# Mutating a minibinder against a 4'-phosphopantetheinyl transferase superfamily protein

Our target was a 4'-phosphopantetheinyl transferase superfamily protein from a Flavobacteriales bacterium.

Target sequence: MGILKIIEENNCIISLWEINETLDVLMQLSANRKIPDFNNEKRKKEYLASRLLLKDIAPNTKITYNEYSAPKLENGEHISISHSKNLVAIIISKQKVGLDIEKISEKPSRLSSKFISDNTHQNLTKEKATLIWCVKEVIFKWNQKGNVDFKNDIKIKEFEIMGKGEISCNFKGEKIIVKYRKIDNQYLAYVCR

Starting binder: MFENLSDEELDDAREMLIMDAKQSGSPILYEIGDRVYEDEFDELSKEEKVKLLEEFQEWLKNR

Predicted structure:
């Protein structure tokens, strides 16, 4: 029921919702908020749950989108949103943020040549490839605009996977630390400065 | 070229085209972008997936 977890770190609030509700219940909790005309019920639920998370943290603002489809808050604070399986998460801060959740799967491994430079990481299992993809998505979202070459613009220092940790990255010459943790068979990663 | 792909390969192609779009300097303003997200894409028939990916690829060529 409702918020699964709240993580507070420095200047950031991260909130997660595990969707177990029916669409009707989420509509009721949302006071019948108008939903975009999605064909997919899961996407309708994710839309509502993300706004319920926002209402809990910052009830008097709303989400808009810039020309790159990056979410923003009307009150000038920063937000990033992600969903995977039945989880939805947001991160809010006065500083730029990025957040991503990815289920562990074979797809990042199959596509790794597209976003990972050859021979840069040891033991590139499906789990590690998934986390690397997740980290690069976080940095893309933190950047909030296009023109990002995932392979060449986002470089990740070698690391060993743990239940949670930090990954040192370089984005176009800027050092960025991405924090992560494993939740069930998924990774949650984020930038919080 | 997409018509010979399996469902898994079509999903992989979708993700690769999204990565190409993110490398683009242009904003994603074309309607097709919303339709290629995983949940929406997964509900399409194979014929619909192929047509959509061809449209997306053509959109990218004009960026």
């Amino acid at each position: 029921m409702g918020i699964l977890k709240i993580i507070e770190e420095n200047n950031c609030i991260i909130s997660l919702w595990e969707i177990n509700e029916t669409l009707d219940v989420l509509m009721q909790l949302s006071a019948n908020r108008k939903i975009p005309d999605f064909n997919n019920e899961k996407r309708k639920k994710e839309y509502l749950a993300s706004r319920l998370l926002l209402k809990d943290i910052a009830p008097n603002t709303k989400i808009t989108y810039n020309e790159y489809s990056a979410p923003k808050l009307e009150n000038g604070e920063h937000i990033s949103i992600s969903h995977s399986k039945n989880l939805v998460a947001i991160i809010i801060s006065k500083q730029k943020v990025g957040l991503d959740i990815e289920k562990i799967s074979e797809k990042p491994s199959r596509l790794s040549s597209k976003f990972i430079s050859d021979n840069t990481h040891q033991n590139l299992t499906k789990e590690k490839a998934t986390l690397i993809w997740c980290v690069k998505e976080v940095i893309f979202k933190w950047n909030q605009k296009g023109n990002v070459d995932f392979k060449n613009d986002i470089k990740i220092k070698e690391f060993e996977i743990m239940g949670k940790g930090e990954i040192s990255c370089n984005f176009k010459g800027e050092k960025i630390i991405v924090k992560y943790r494993k939740i069930d068979n998924q990774y949650l990663a984020y930038v919080c400065r | 070229m997409f018509e010979n792909l399996s469902d898994e390969e079509l999903d992989d192609a979708r993700e690769m085209l999204i990565m190409d779009a993110k490398q683009s300097g242009s904003p994603i303003l074309y309607e097709i972008g919303d339709r290629v997200y995983e949940d929406e894409f997964d509900e399409l028939s194979k014929e619909e997936k192929v047509k959509l990916l061809e449209e997306f690829q053509e959109w990218l060529k004009n960026r």

Every structure and binding outcome here was computed rather than measured.

## Glu8Ile, Lys22Leu, Tyr37Phe and Glu40Gln

In the starting binder, our first incumbent, Lys22 formed a salt bridge with target Glu137 and lay against Phe140 and Phe150. Binder Glu8 and Glu40 paired with target Arg110 and Arg43, respectively, and binder Tyr37 grazed Arg43.

Here's the takeaway for this mutant: predicted binding deteriorated sharply. No reliable pose emerged. Leucine could not pair with Glu137, a plausible cost, but any of the mutations could have contributed.

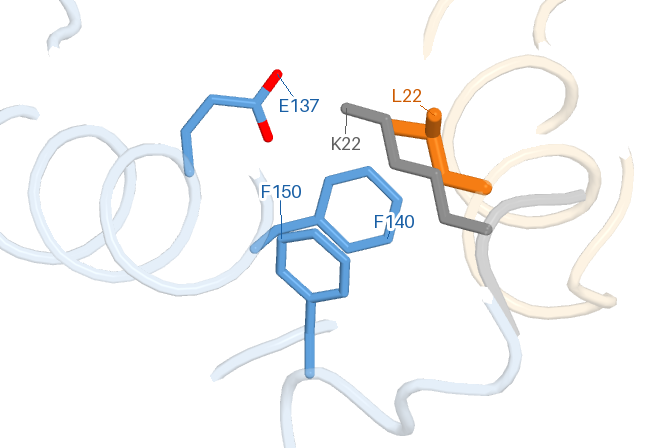
Lys22Leu near target Glu137, Phe140 and Phe150, with the old side chain gray, the new one orange and target residues blue. Here and below, any dashes link polar atoms that lie close in one sampled model; the text goes by what most predictions agree on, which may be fewer bonds.

## Glu8Lys, Lys22Val, Leu29Ile and Glu40Phe

This mutant changed the same partners of target Arg110, Glu137 and Arg43, plus binder Leu29, which had no lasting contact.

It seemed from the prediction to bind far less strongly than the incumbent, and could not be placed with confidence. Lost salt bridges may have hurt, as may a lysine facing the positive Arg110.

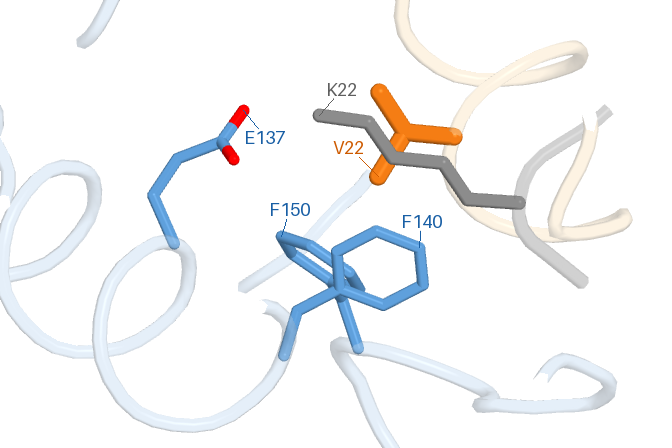
Lys22Val near target Glu137, Phe140 and Phe150.

## Asp12Val, Asp20Phe, Asp34Lys and Glu43His

These four binder acids faced different target residues: Asp12 paired with Arg110 and touched Leu111, Asp20 paired with Lys114, Asp34 brushed Arg43, and Glu43 hydrogen-bonded to Asn40.

If these mutations were introduced, the prediction said, binding would weaken greatly. The pose became uncertain, perhaps because so much negative charge had been removed opposite basic target residues.

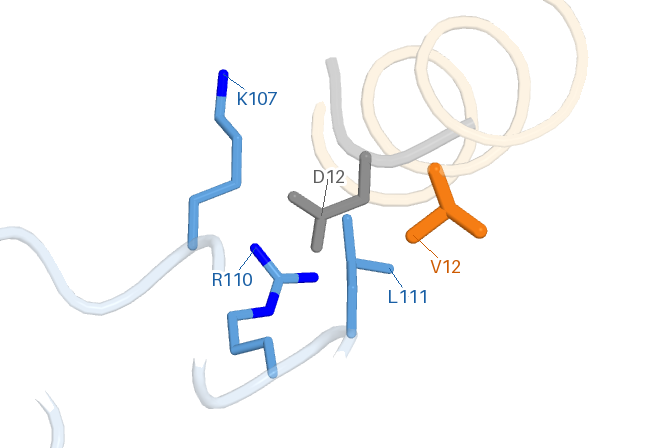
Asp12Val near target Lys107, Arg110 and Leu111.

## Asp39Ser

Binder Asp39, in helix 3, had mixed company on the target: a backbone hydrogen bond to Asn40, a salt bridge with Lys42, and the like-charged Glu46 nearby.

Our calculations indicated that Asp39Ser was roughly neutral toward complex formation, so it was not kept. Serine retained the backbone bond and added another hydrogen bond to Asn40. That, with relief from repulsion, may have offset the lost salt bridge.

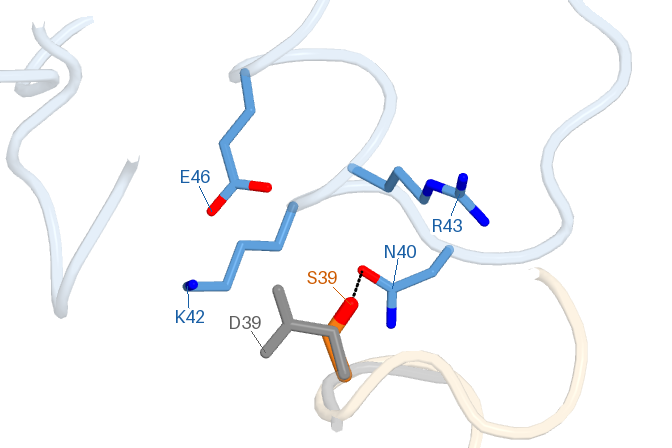
Asp39Ser near target Asn40, Lys42, Arg43 and Glu46.

## Gln23Lys

At the end of helix 1, binder Gln23 rested against target Val148 and Asp149.

The Gln23Lys mutant probably bound more strongly, by our prediction, and it became the incumbent. The lysine stayed against Asp149 but approached the positive target Lys114. Attraction to Asp149 might have helped, though no salt bridge appeared and the contacts did not clearly explain the gain.

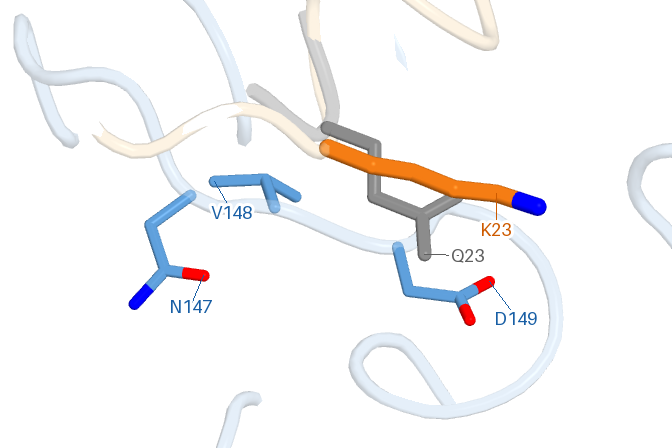
Gln23Lys near target Asn147, Val148 and Asp149.

## Met19Trp, Pro27Tyr, Tyr30Gln and Glu40Gln

Binder Met19 nestled among target Leu111, Lys114, Phe115 and Trp133. Binder Pro27 and Tyr30 touched target Tyr68, with Tyr30 also reaching Ser69, while binder Glu40 paired with target Arg43.

Adding these mutations was expected to make binding much weaker. Of methionine's partners, tryptophan kept only Lys114 and Phe115. Tyr27 still met Tyr68, Gln30 lost steady contact, and Gln40 turned to target Asn40. Poorer packing was one possible cause.

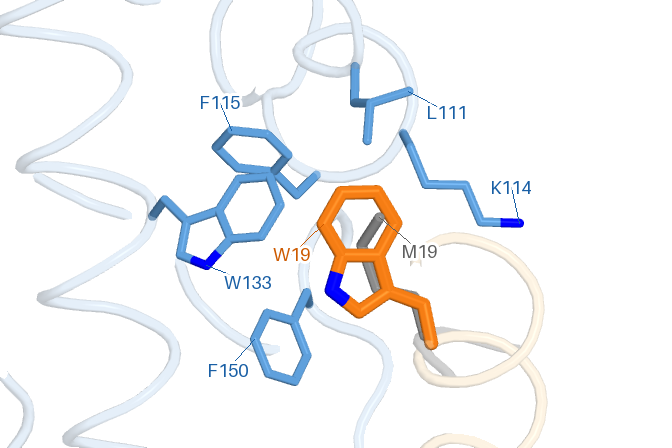
Met19Trp near target Leu111, Lys114, Phe115, Trp133 and Phe150.

## Met19Leu

What about leucine in place of binder Met19, in that largely nonpolar patch around target Leu111, Phe115 and Trp133?

Here's the takeaway for Met19Leu: predicted binding held steady, and the incumbent stayed. Leucine settled against target Trp133 and Phe150, and the backbone of binder Gly25 gained a hydrogen bond to target Tyr68. One hydrophobic fit had apparently replaced a comparable one.

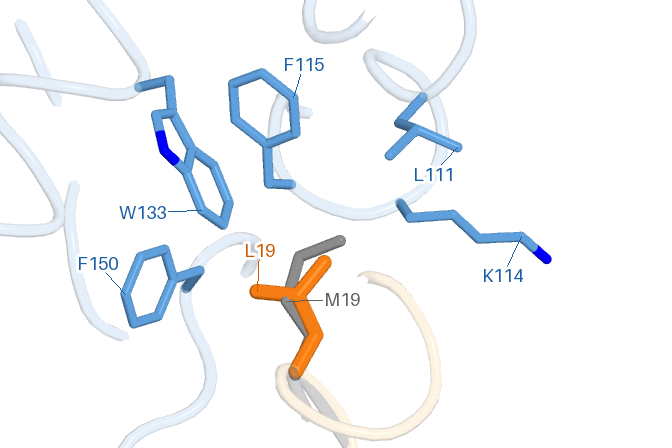
Met19Leu near target Leu111, Lys114, Phe115, Trp133 and Phe150.

## Asp39Ser alongside Lys23

In the incumbent carrying Lys23, binder Asp39 still paired with target Lys42 and lay near Glu46.

The modelled Asp39Ser mutant seemed to bind about as strongly as the incumbent, and was not retained. Its backbone hydrogen-bonded to target Asn40. Losing an attraction and a repulsion together may again have balanced out.

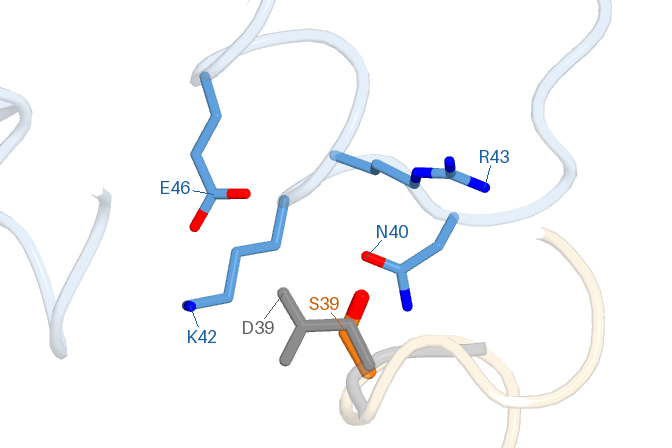
Asp39Ser beside target Asn40, Lys42, Arg43 and Glu46.

## Glu8Asp, Asp12Gly, Asp34Glu and Tyr37Gln

Binder Glu8 and Asp12 both formed salt bridges with target Arg110. Binder Asp34 now paired with target Arg43, while binder Tyr37 leaned on Arg43 and hydrogen-bonded to target His83.

If these mutations went in, binding was predicted to weaken greatly. The pose shifted, both bridges to Arg110 disappeared, and Gln37 lost its hold, although Glu34 kept the Arg43 pairing. Those losses likely mattered, and flexible glycine may also have loosened helix 1.

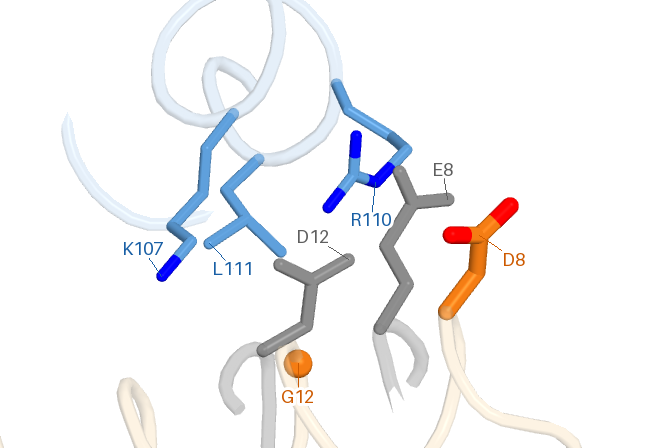
Asp12Gly and Glu8Asp near target Lys107, Arg110 and Leu111.

## Glu8Ile, Met16Ile, Met19Leu and Leu29Pro

Along the binder's first helix, Glu8 paired with target Arg110, Met16 touched target Leu111, and Met19 occupied the nonpolar patch. Leu29, in the following loop, made no steady contact.

Our calculations indicated that these mutations favored complex formation, and all four joined Lys23 in the new incumbent. Ile16 packed against target Leu111 and Lys114, and Leu19 against target Trp133 and Phe150. Ile8 only skimmed Arg110, and Pro29 stayed off the target. Lys114 lost both its salt bridge with binder Asp20 and its unfavorable closeness to binder Lys23.

Remember that Met19Leu alone had been neutral, so the gain presumably needed at least one companion. Packing by Ile16 and loop stiffening by Pro29 were candidates, but neither was tested alone.

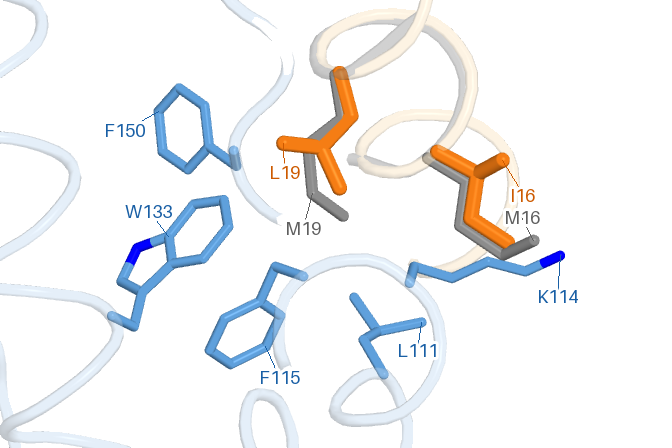
Met19Leu and Met16Ile near target Leu111, Lys114, Phe115, Trp133 and Phe150.

## Glu40Val

Binder Glu40 lay against target Arg43 and formed a salt bridge with it.

By our prediction, the Glu40Val mutant probably bound about as strongly, and the incumbent remained. Valine only brushed target Asn40 and Arg43, but binder Asp34 picked up a salt bridge to Arg43 and binder Tyr37 packed against it, possibly compensating.

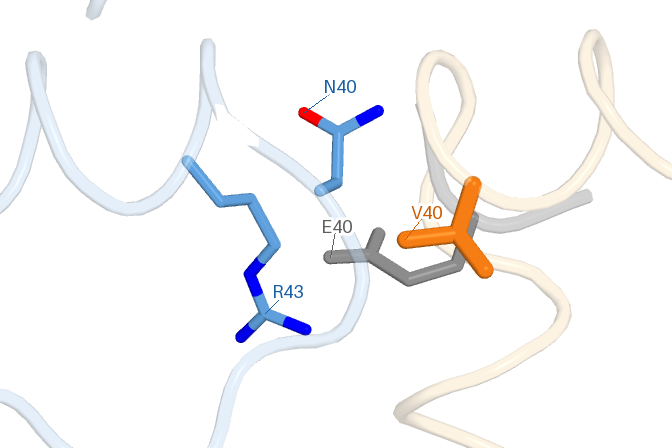
Glu40Val near target Asn40 and Arg43.

## Asp39Gln

Binder Asp39 still sat near target Lys42 and Glu46, its backbone bonded to Asn40.

Adding Asp39Gln was expected to make little difference to binding, and it was not adopted. Glutamine gave up the Asn40 and Lys42 interactions but hydrogen-bonded to Glu46. Making a partner of a repelling neighbor apparently covered the cost.

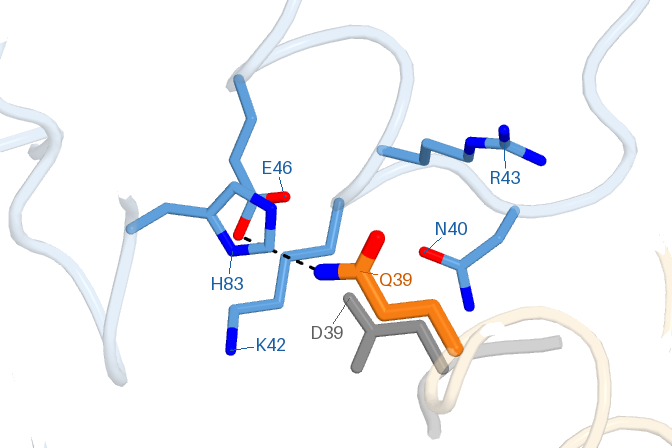
Asp39Gln near target Asn40, Lys42, Arg43, Glu46 and His83.

## Leu19Trp, Asp20Glu, Val36Tyr and Glu40Val

Binder Leu19 touched target Trp133 and Phe150, and binder Glu40 paired with target Arg43. The binder's Asp20 and Val36 had no consistent partners.

Here's the takeaway for this mutant: computed binding deteriorated. Tryptophan additionally reached target Leu111, Lys114 and Phe115, yet binder Gly25 switched its hydrogen bond from target Tyr68 to Asn147. Glu20 and Tyr36 found no partners. Since Glu40Val alone was neutral, the bulky ring was a reasonable suspect, though unproven.

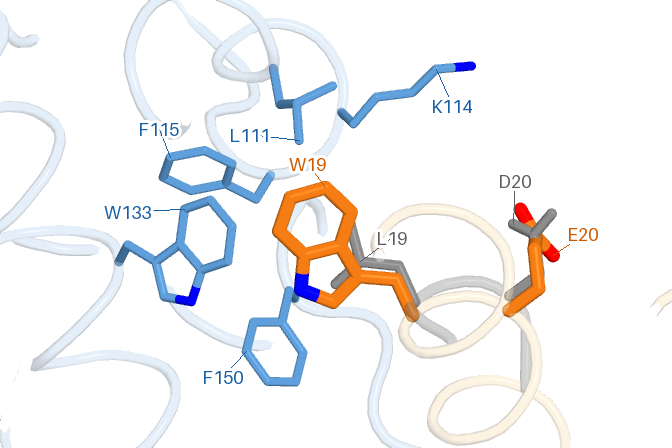
Leu19Trp and Asp20Glu near target Leu111, Lys114, Phe115, Trp133 and Phe150.

## Gly25Leu

In the binder's loop, Gly25 hydrogen-bonded through its backbone to target Tyr68.

The Gly25Leu mutant seemed, as modelled, to bind about as strongly as the incumbent, which stayed. Leucine preserved that bond and added packing against target Asn147. There was apparently room for a side chain, but little reward.

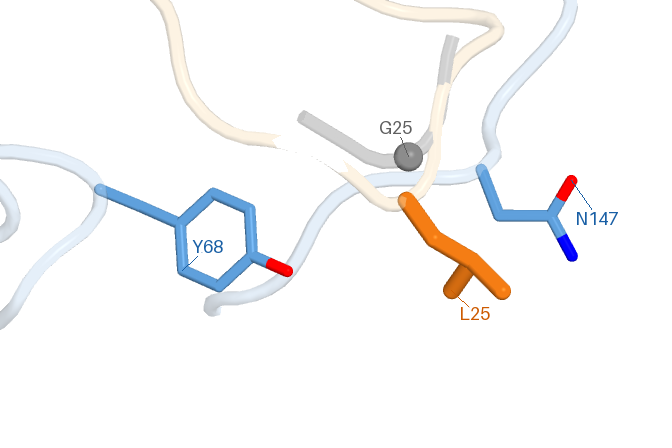
Gly25Leu near target Tyr68 and Asn147.

## Asp11Ser, Glu15Ala, Lys22Gly and Glu43Asp

Binder Asp11 and Glu15 both paired with target Lys107. Binder Lys22 engaged target Glu137, Phe140 and Phe150, and binder Glu43 met target Asn40.

If these shorter residues were introduced, predicted binding would weaken greatly. Ser11 hydrogen-bonded to Lys107, Ala15 hardly reached it, and Asp43 kept a bond to Asn40. Gly22 retained only backbone bonds to target Asn147 and Val148. Lost salt bridges and packing were the likely explanation.

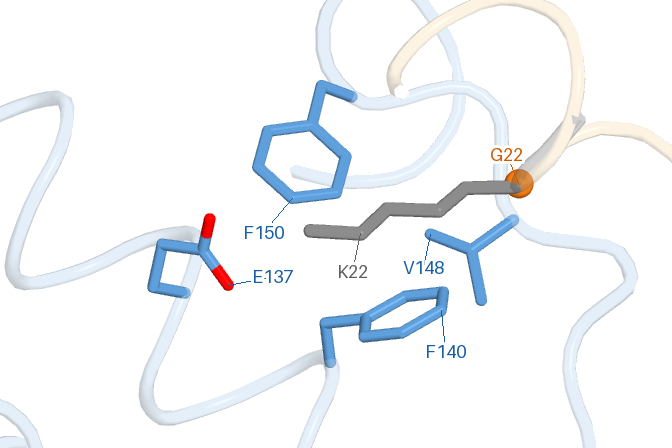
Lys22Gly near target Glu137, Phe140, Val148 and Phe150.

## Ile16Met, Lys22Ala, Pro27Met and Asp39Phe

Binder Ile16 touched target Leu111 and Lys114, and binder Pro27 touched target Tyr68. Binder Lys22 and Asp39 paired with target Glu137 and Lys42, respectively.

Our calculations indicated that this combination strongly disfavored complex formation. In a shifted pose, Met27 spread across target Tyr68, Ala70, Phe140 and Gln144, Met16 left Leu111, and Phe39 met target Arg43, which lost binder Glu40. Notice that Ala22 still touched target Phe140 and Phe150, suggesting that nonpolar contact could not replace the missing charge pairs.

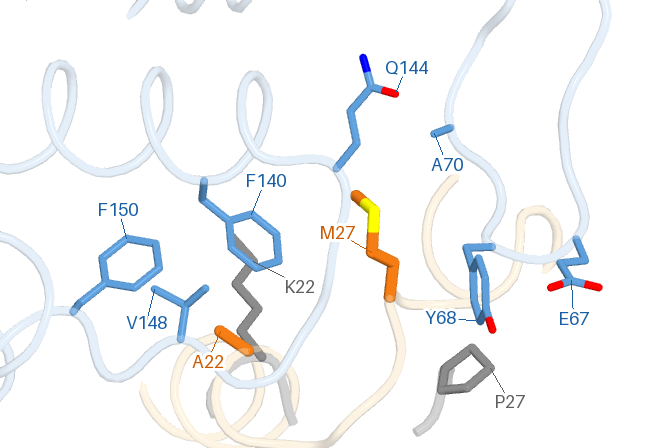
Lys22Ala and Pro27Met near target Tyr68, Ala70, Phe140, Gln144 and Phe150.

## Ile8Val

Binder Ile8 made only glancing contact with target Arg110.

The Ile8Val mutant probably bound about as strongly, according to the prediction, and was not kept. Valine likewise just grazed Arg110, so trimming this peripheral side chain presumably cost little.

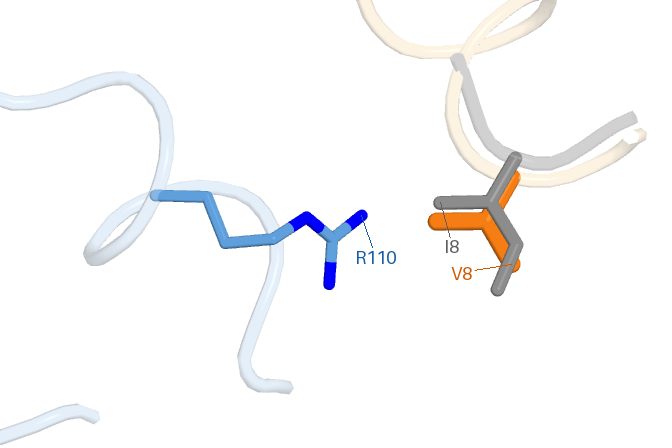
Ile8Val near target Arg110.

## Glu8Ile, Met16Ile, Met19Leu, Gln23Lys and Leu29Pro together

The best design carried these five mutations. Its interface was confidently modelled, and it was predicted to bind better than the start.

Final binder: MFENLSDIELDDAREILILDAKKSGSPIPYEIGDRVYEDEFDELSKEEKVKLLEEFQEWLKNR

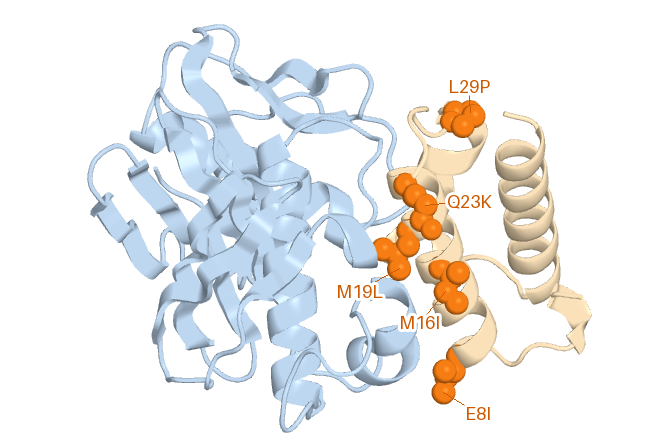
The final complex, with the target pale blue, the binder pale orange and side chains differing from the start as orange spheres.

So what did this target want? The predictions favored a first helix with acids at positions 11, 12 and 15, facing target Lys107 and Arg110. They favored medium-sized hydrophobic residues at 16 and 19, against target Leu111, Trp133 and Phe150. Lysine suited 22, where it could pack against aromatic rings and pair with target Glu137, and lysine at 23, beside target Asp149, was the only single mutation that helped.

The binder's loop added backbone bonds to target Asn147 and Tyr68, and helix 3 met target Asn40, Lys42 and Arg43. Binder positions 8, 25, 39 and 40 tolerated the single mutations tried.

The predictions argued against replacing Lys22 or Asp12, placing tryptophan at 19, or stripping several salt bridges at once, though each of those warnings came from mutants with several changes.